A surface that mixes arginines, small polar groups and exposed aromatic rings poses a chemical problem: whatever covers it must make up for the water it displaces while also fitting its shape. The site considered here is such a surface, on a ComF family protein from a Gammaproteobacteria bacterium, and the binder is a helical miniprotein of 71 residues. All structures and binding effects described come from computer prediction, with nothing measured in a laboratory.

Target sequence: MQGLLSWGRLPSSLLPDTCLLCDLPAGPLPNLCGGCLRALPHRSPQSGNRVVAFPYSAPISTLIHWMKFESNLCAALTLGTLLGQVVAESIAESGTPAPDAIVPVPLHRDRLRSRGFNQAQELAGPVSRRLGRPLLTRACERIRATRPQSGLDSREARRRNVAGAFRVRSPLAGHRRIAIVDDVLTTGATTRELARTLRAAGIDQIVIWACAGRSKG

Starting binder sequence: MTIDEFEKIFEKEGLDIDDDEEKLIFMAMGGVEFGKNEEEIMKIADEEEVDLSEEEKKKIVKIFLEAVKEQ

Structure prediction before any mutation:
Amino acid sequence: MQGLLSWGRLPSSLLPDTCLLCDLPAGPLPNLCGGCLRALPHRSPQSGNRVVAFPYSAPISTLIHWMKFESNLCAALTLGTLLGQVVAESIAESGTPAPDAIVPVPLHRDRLRSRGFNQAQELAGPVSRRLGRPLLTRACERIRATRPQSGLDSREARRRNVAGAFRVRSPLAGHRRIAIVDDVLTTGATTRELARTLRAAGIDQIVIWACAGRSKG
Amino acid sequence: MTIDEFEKIFEKEGLDIDDDEEKLIFMAMGGVEFGKNEEEIMKIADEEEVDLSEEEKKKIVKIFLEAVKEQ
Repeated sequence: MQGLLSWGRLPSSLLPDTCLLCDLPAGPLPNLCGGCLRALPHRSPQSGNRVVAFPYSAPISTLIHWMKFESNLCAALTLGTLLGQVVAESIAESGTPAPDAIVPVPLHRDRLRSRGFNQAQELAGPVSRRLGRPLLTRACERIRATRPQSGLDSREARRRNVAGAFRVRSPLAGHRRIAIVDDVLTTGATTRELARTLRAAGIDQIVIWACAGRSKG
Repeated sequence: MTIDEFEKIFEKEGLDIDDDEEKLIFMAMGGVEFGKNEEEIMKIADEEEVDLSEEEKKKIVKIFLEAVKEQ
């Protein structure tokens, strides 16, 4: 592992046609060689309104870490391309219609300012291009539910200050089926809250797509 | 070590693993695989959008790192 970790600290933008994981020539996927692609953990069959492409384990966890915390946009392109392939296959196998549009889970504006990019948006770009469906990067925002502090430091007042994590910013008229994209899906509380907000704005059907999550369900 | 195994350890500490705690644990797992130390993992945890206090984040990360050392 030491050699991989040392190599993985080099900026991939300096070597855009090499595999992020092993330094051999990349292809056919961007920044990933065929050998590393074949060695990725197998995904479980996916059904219903939820697709998680991979378990959260090496080497997927390494690519996610590079994307989120090393600002490695090559890793984002690789992960997004993989996700696009998995969801396209899921649509084809299930026969369900593709979504009308794709919404990345929004990052709060303060976090976007400090991180410099929204990882869900970077993942969703290749998915949008693969499916030929619009990417709605500004349709929703993540808000901080806050109230001025006063004699209201009770648990109930604090709970009400964190209610409603998301808001629709622009009309969604004409869209009936939306895919939500995130990097990691856990119990799904975040994506469920975004889905609730979208349904309140008139969206009929929501599917949830993520690069990684728990290996069991 | 799996998330289910951490769930048992955290339950002994009086903590339930829910969406936010699990996200921190996944990020800590990635940090360990990338060779990050505890301070760096705490910085990663602070960058994650979770509804947890700084003290809760520290406790979760500390329990996780101790559990990894016991492996």

The starting binder cannot be placed on the target with any confidence. Each mutant is made from the working design, meaning the best so far, and is compared with it.

F26Y is predicted to bind about as well as the start. It adds a hydroxyl to a ring in the binder's second helix, but neither version has a reliable pose, so there are no contacts to interpret. The replacement is not kept.

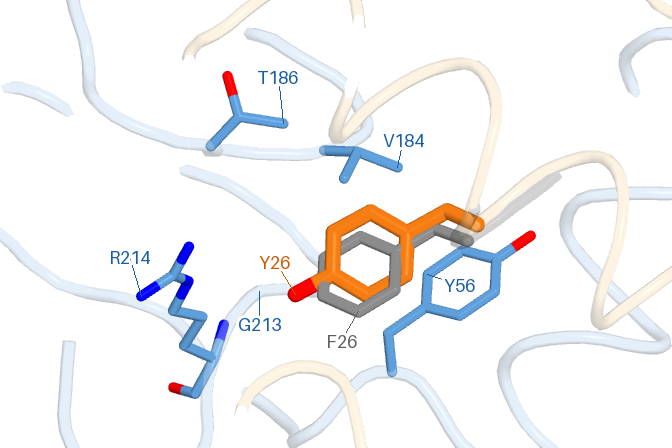
F26Y near the target's Tyr56, Val184 and Thr186, with the old side chain in gray, the new one in orange and target residues in blue. Here and below, any dashes link polar atoms that lie close in one sampled model; a bond that most other predictions lack is treated as absent in the text.

D4A also leaves predicted binding essentially unchanged. The binder's first helix loses a negative charge and still the pose is unresolved, so Asp4 stays.

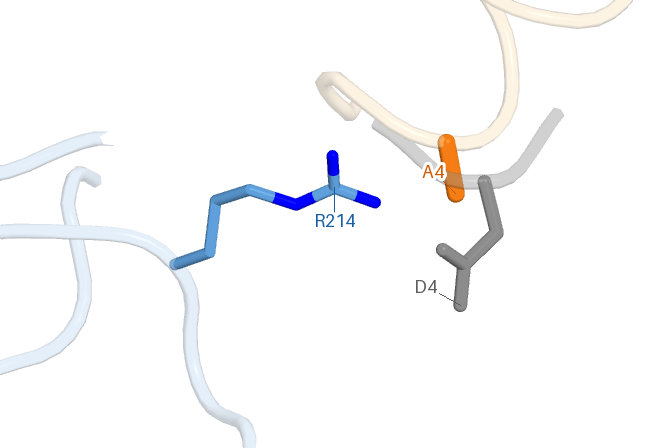
D4A shown with the target's Arg214.

F34V is predicted to bind far better. A confident pose appears, with Val34 of the binder's second helix resting against the target's helical Thr62 and His65. A plausible reading is that phenylalanine is too bulky here, whereas compact valine lets the helices approach while still burying some hydrocarbon. This mutant becomes the working design.

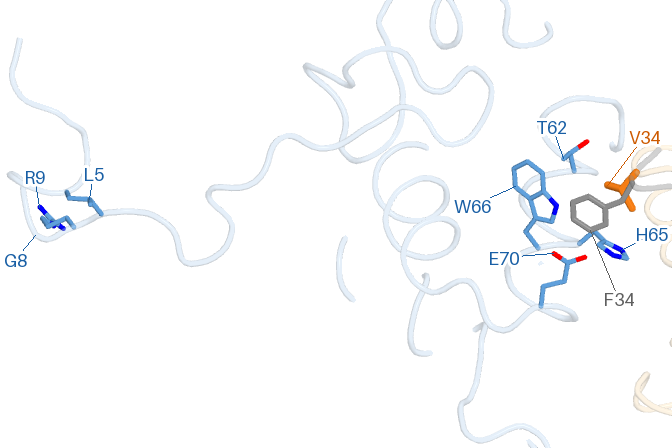
F34V beside the target's Thr62, His65 and Trp66.

D18Y/F26L/E33D/E56D is predicted to bind worse and is dropped. The binder's Asp18 and Glu56 form salt bridges with the target's Arg159 and Arg158, and both are lost: Tyr18 lies against Arg155 and Arg158, and the shorter Asp56 meets Gly151 and Leu152. Binder Leu26 keeps the target's Tyr56 but no longer reaches Val184 or Thr186, while Asp33 trades contact with target Ala58 for a hydrogen bond to Ser61. Lost charge pairing and thinner packing could both contribute.

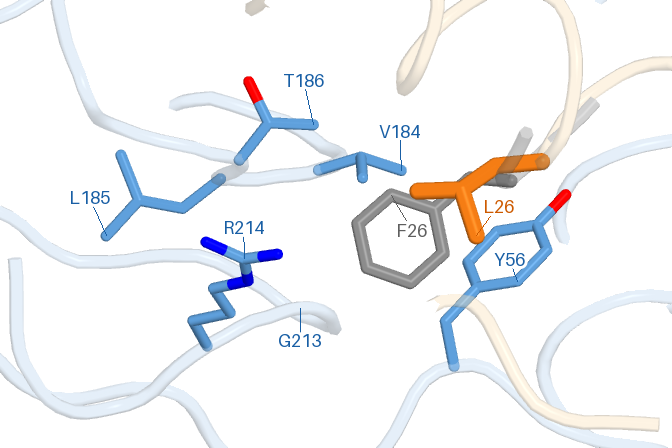
F26L with the target's Tyr56, Val184 and Thr186.

For F26W/E47Q/E48Q/D51E, predicted binding is about level. The binder's Trp26 spreads onto the target's Leu185, Gly213 and Arg214, and Gln47 preserves the contacts of Glu47. However, Gln48 turns a salt bridge with target Lys68 into a hydrogen bond, and Glu51 keeps Asn161 while letting go of Thr146, Arg147 and Arg158. Gains and losses may cancel, and the working design stands.

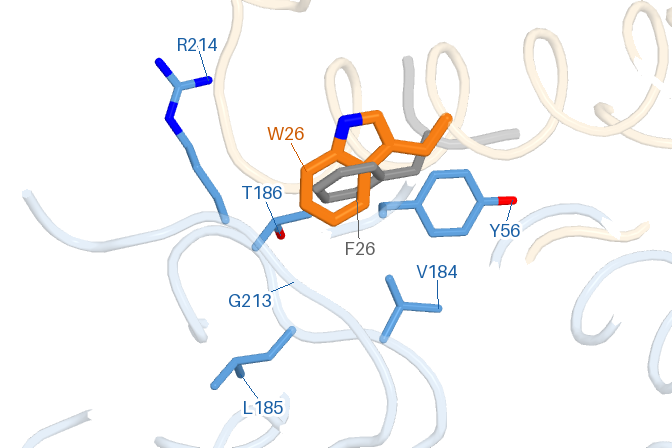
F26W among the target's Tyr56, Val184, Leu185, Thr186, Gly213 and Arg214.

With D4I/E7R/D18F/E22N, the binder is predicted to bind worse. Its Asp4, Glu7 and Glu22 all pair with the target's Arg214; the mutant removes those bridges and puts a repelling Arg7 nearby. Asn22 also loses the hydrogen bond to the target's Thr187 backbone, and Phe18 offers Arg159 only packing in place of an opposite charge. The arginines appear to want acidic partners, though no single replacement can be blamed. None is retained.

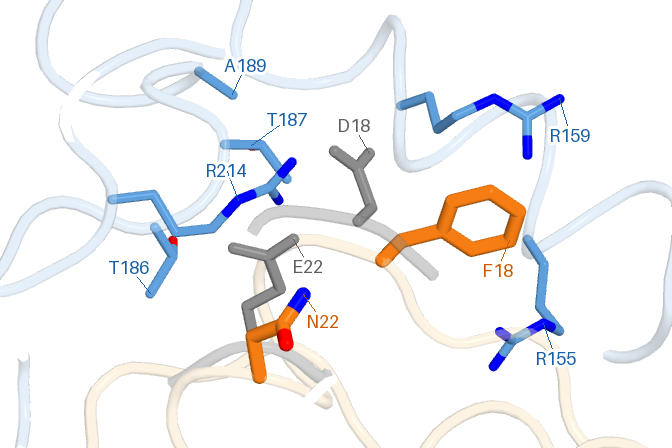
E22N and D18F with the target's Arg155, Arg159, Thr186, Thr187 and Arg214.

F26D is predicted to bind far worse and is rejected. The binder's Phe26 lies on the target's Tyr56, Val184 and Thr186, with its backbone hydrogen-bonded to Tyr56; with aspartate, the confident pose disappears altogether. A short, charged side chain probably cannot cover this largely nonpolar patch and is costly to strip of water.

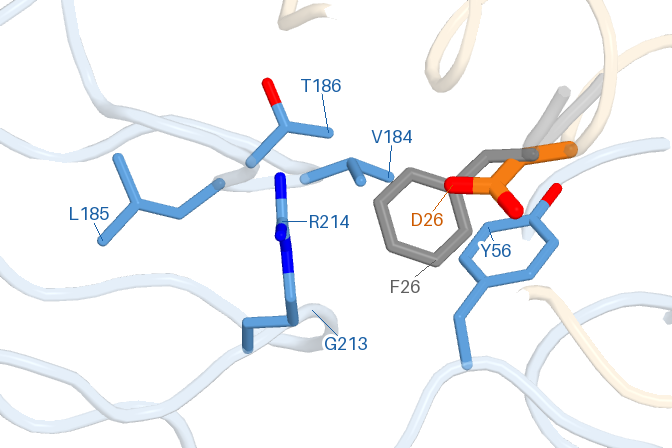
F26D with the target's Tyr56, Val184 and Thr186.

E49Q makes no appreciable difference to predicted binding. In a binder loop, Glu49 forms a salt bridge with the target's Arg142 and touches Arg111 and Thr146. Neutral Gln49 stays against both arginines and hydrogen-bonds to the His108 backbone, which may make up for the missing charge. Glu49 remains.

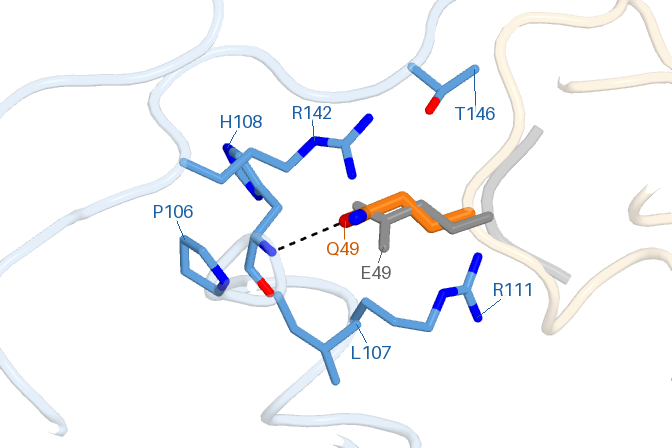
E49Q with the target's His108, Arg111, Arg142 and Thr146.

I17F is predicted to bind better and becomes the working design. Its own contacts explain little: Ile17, in a binder loop, has no consistent partner, and Phe17 only grazes the target's Arg214. Elsewhere, binder Met27 gains contact with the target's Tyr56 and Lys68, and Ile44 with His65, while Asp16 and Glu21 lose bonds to target Arg155. The ring may act indirectly by changing how the binder sits.

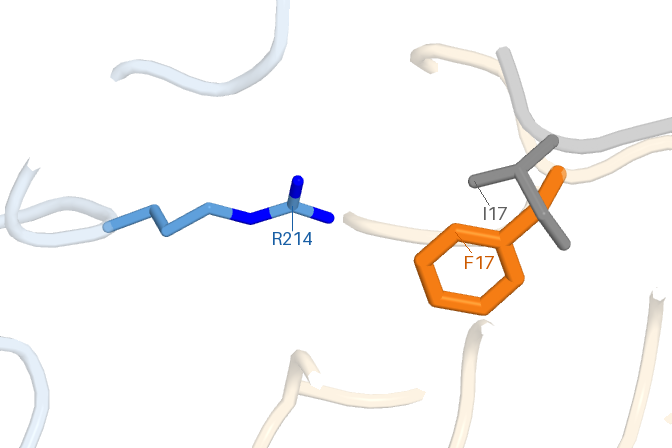
I17F with the target's Arg214.

The mutant K23I/F26W/E33N/K36I is predicted to bind far worse and is discarded. Binder Trp26 touches the same target residues as Phe26, and position 23 only brushes target Thr186 either way. The clearer changes are at Ile36, which gives up the lysine's salt bridge to target Glu70 and most of its contact with His65, and at Asn33, which keeps target Ser61 but loses Ala58 and Thr62. The binder's Asp19 also loses hydrogen bonds to the target's Gly188 and Ala189 backbone. These losses are the likelier causes, although none is isolated.

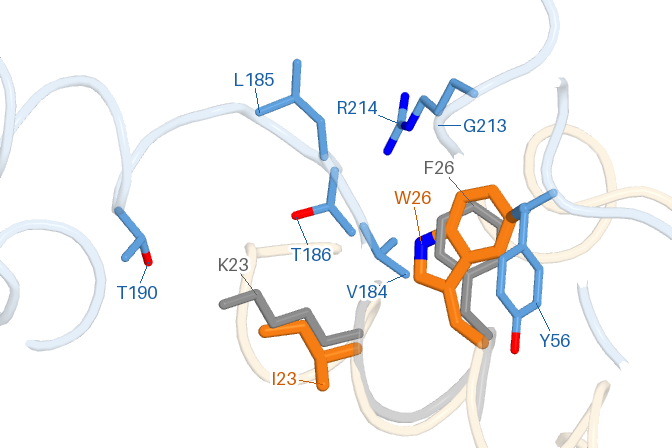
F26W and K23I with the target's Tyr56, Val184, Thr186 and Arg214.

I9V/D19E/F26Y/I44N is predicted to bind better, and the whole set is carried forward. The binder's Asp19 hydrogen-bonds along the target loop from Thr186 to Thr190; the longer Glu19 bonds to the side chains of Thr186 and Thr190 and the backbone of Ala189 and Thr190. Threonine hydroxyls and backbone amides are natural partners for either carboxylate. Binder Tyr26 still covers the target's Tyr56, Val184 and Thr186, Asn44 keeps Phe69 but leaves His65, and Val9 makes no lasting contact. The contacts do not reveal which replacement supplies the gain.

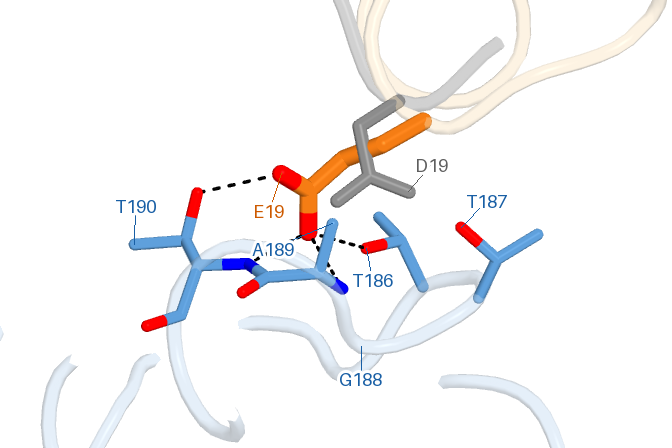
D19E along the target's Thr186, Thr187, Gly188, Ala189 and Thr190.

E49Q, on this new background, is again predicted to bind about the same and is not adopted. The binder's Gln49 loses the salt bridge to target Arg142 but still touches that residue, and it keeps a hydrogen bond to the His108 backbone. Evidently a modelled salt bridge need not add much over what a similarly shaped amide can offer.

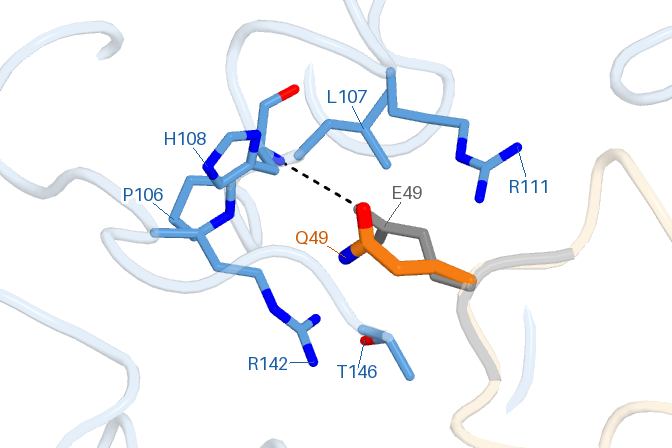
E49Q with the target's Leu107, His108, Arg111 and Arg142.

Shortening a binder acid with E7D gives a design predicted to bind worse, so Glu7 stays. Asp7 still pairs with the target's Arg214, but the neighbouring binder Asp4 no longer does, and binder Asp16 loses its bridge to target Arg155 as other contacts shift. Perhaps the shorter side chain holds its partner only at the expense of the surrounding geometry.

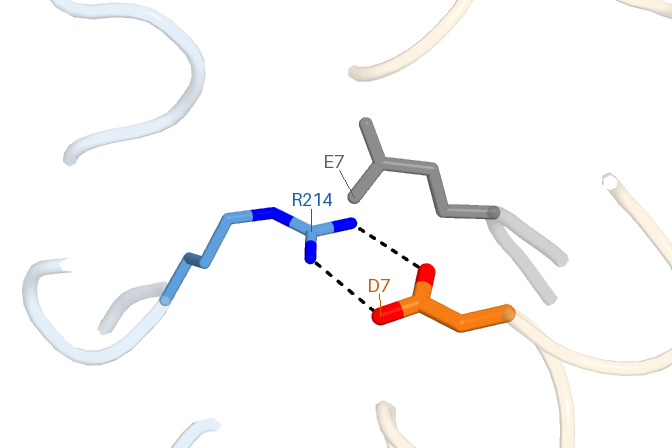
E7D with the target's Arg214, the old binder laid onto the new pose.

E7D/E19K/V34E/L52I is predicted to bind far worse and is set aside. It includes the unfavorable Asp7, and binder Lys19 forfeits the glutamate's hydrogen bonds to the target's threonine-rich loop, although binder Asp20 picks up Thr186 and Thr190. Glu34 hydrogen-bonds to target Trp66 but leaves Thr62, bringing charge to a spot that valine fills with hydrocarbon. Ile52 settles against target Arg158. The charge changes at 19 and 34 are reasonable suspects for the larger drop.

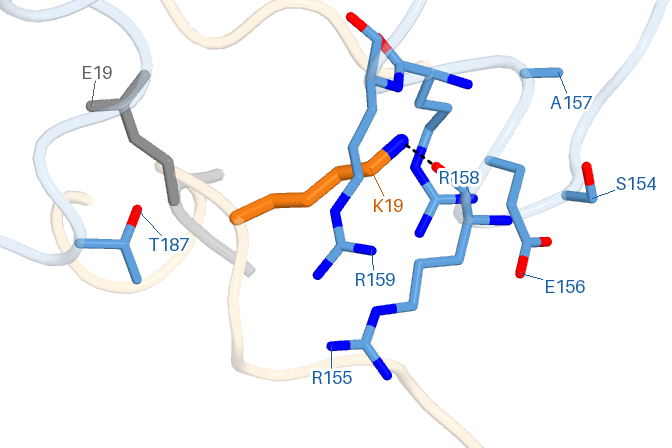
E19K with the target's Arg155, Arg158, Arg159 and Thr187.

E7R/D16V/E19F/E33L, too, is predicted to bind far worse and is not kept. Binder Arg7 faces the like charge of target Arg214, and Val16 abandons the aspartate's salt bridges to Arg155 and Arg159. Phe19 lies on the target's Thr187 and Ala189 but cannot replace the glutamate's hydrogen bonds, while Leu33 only skims Ala58 and Ser61. Taken together, the result suggests that added hydrocarbon is a poor substitute for these acids.

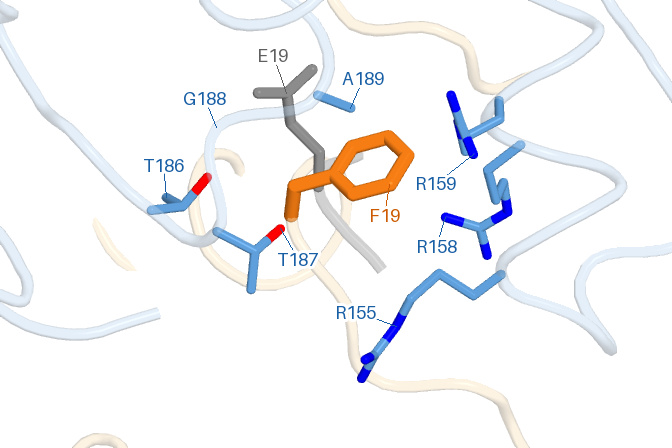
E19F with the target's Thr186, Thr187, Gly188 and Ala189.

The best design overall carries I9V/I17F/D19E/F26Y/F34V/I44N. It has a confidently modelled interface and is predicted to bind far better than the start.

Final binder sequence: MTIDEFEKVFEKEGLDFDEDEEKLIYMAMGGVEVGKNEEEIMKNADEEEVDLSEEEKKKIVKIFLEAVKEQ

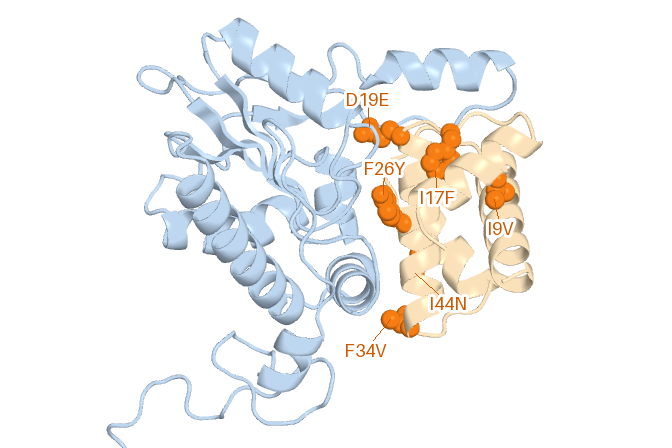
The whole final complex, with the target pale blue, the binder pale orange and side chains that differ from the start as orange spheres.

For this target, the predictions favor a binder whose second helix carries a compact nonpolar residue at 34, against the target's Thr62, His65 and Trp66, and an aromatic ring at 26, over Tyr56, Val184 and Thr186. These positions have the strongest support from single replacements. Phenylalanine at 17 is also favored, for unclear reasons.

Around this core, the predictions favor acids: binder positions 4, 7 and 22 facing the target's Arg214, with glutamate preferred to aspartate at 7; positions 16, 18, 21 and 56 facing Arg155, Arg158 and Arg159; and position 19 accepting hydrogen bonds from the threonine-rich loop. The binder's Lys36 complements target Glu70. Most of this evidence comes from combined replacements, so it supports the pattern more firmly than any one pairing, and position 49 tolerates glutamine. The changes to avoid are phenylalanine at 34, aspartate at 26 and, more tentatively, positive charge at 7 or 19 or hydrocarbon in place of the acids that meet the target's arginines and threonines.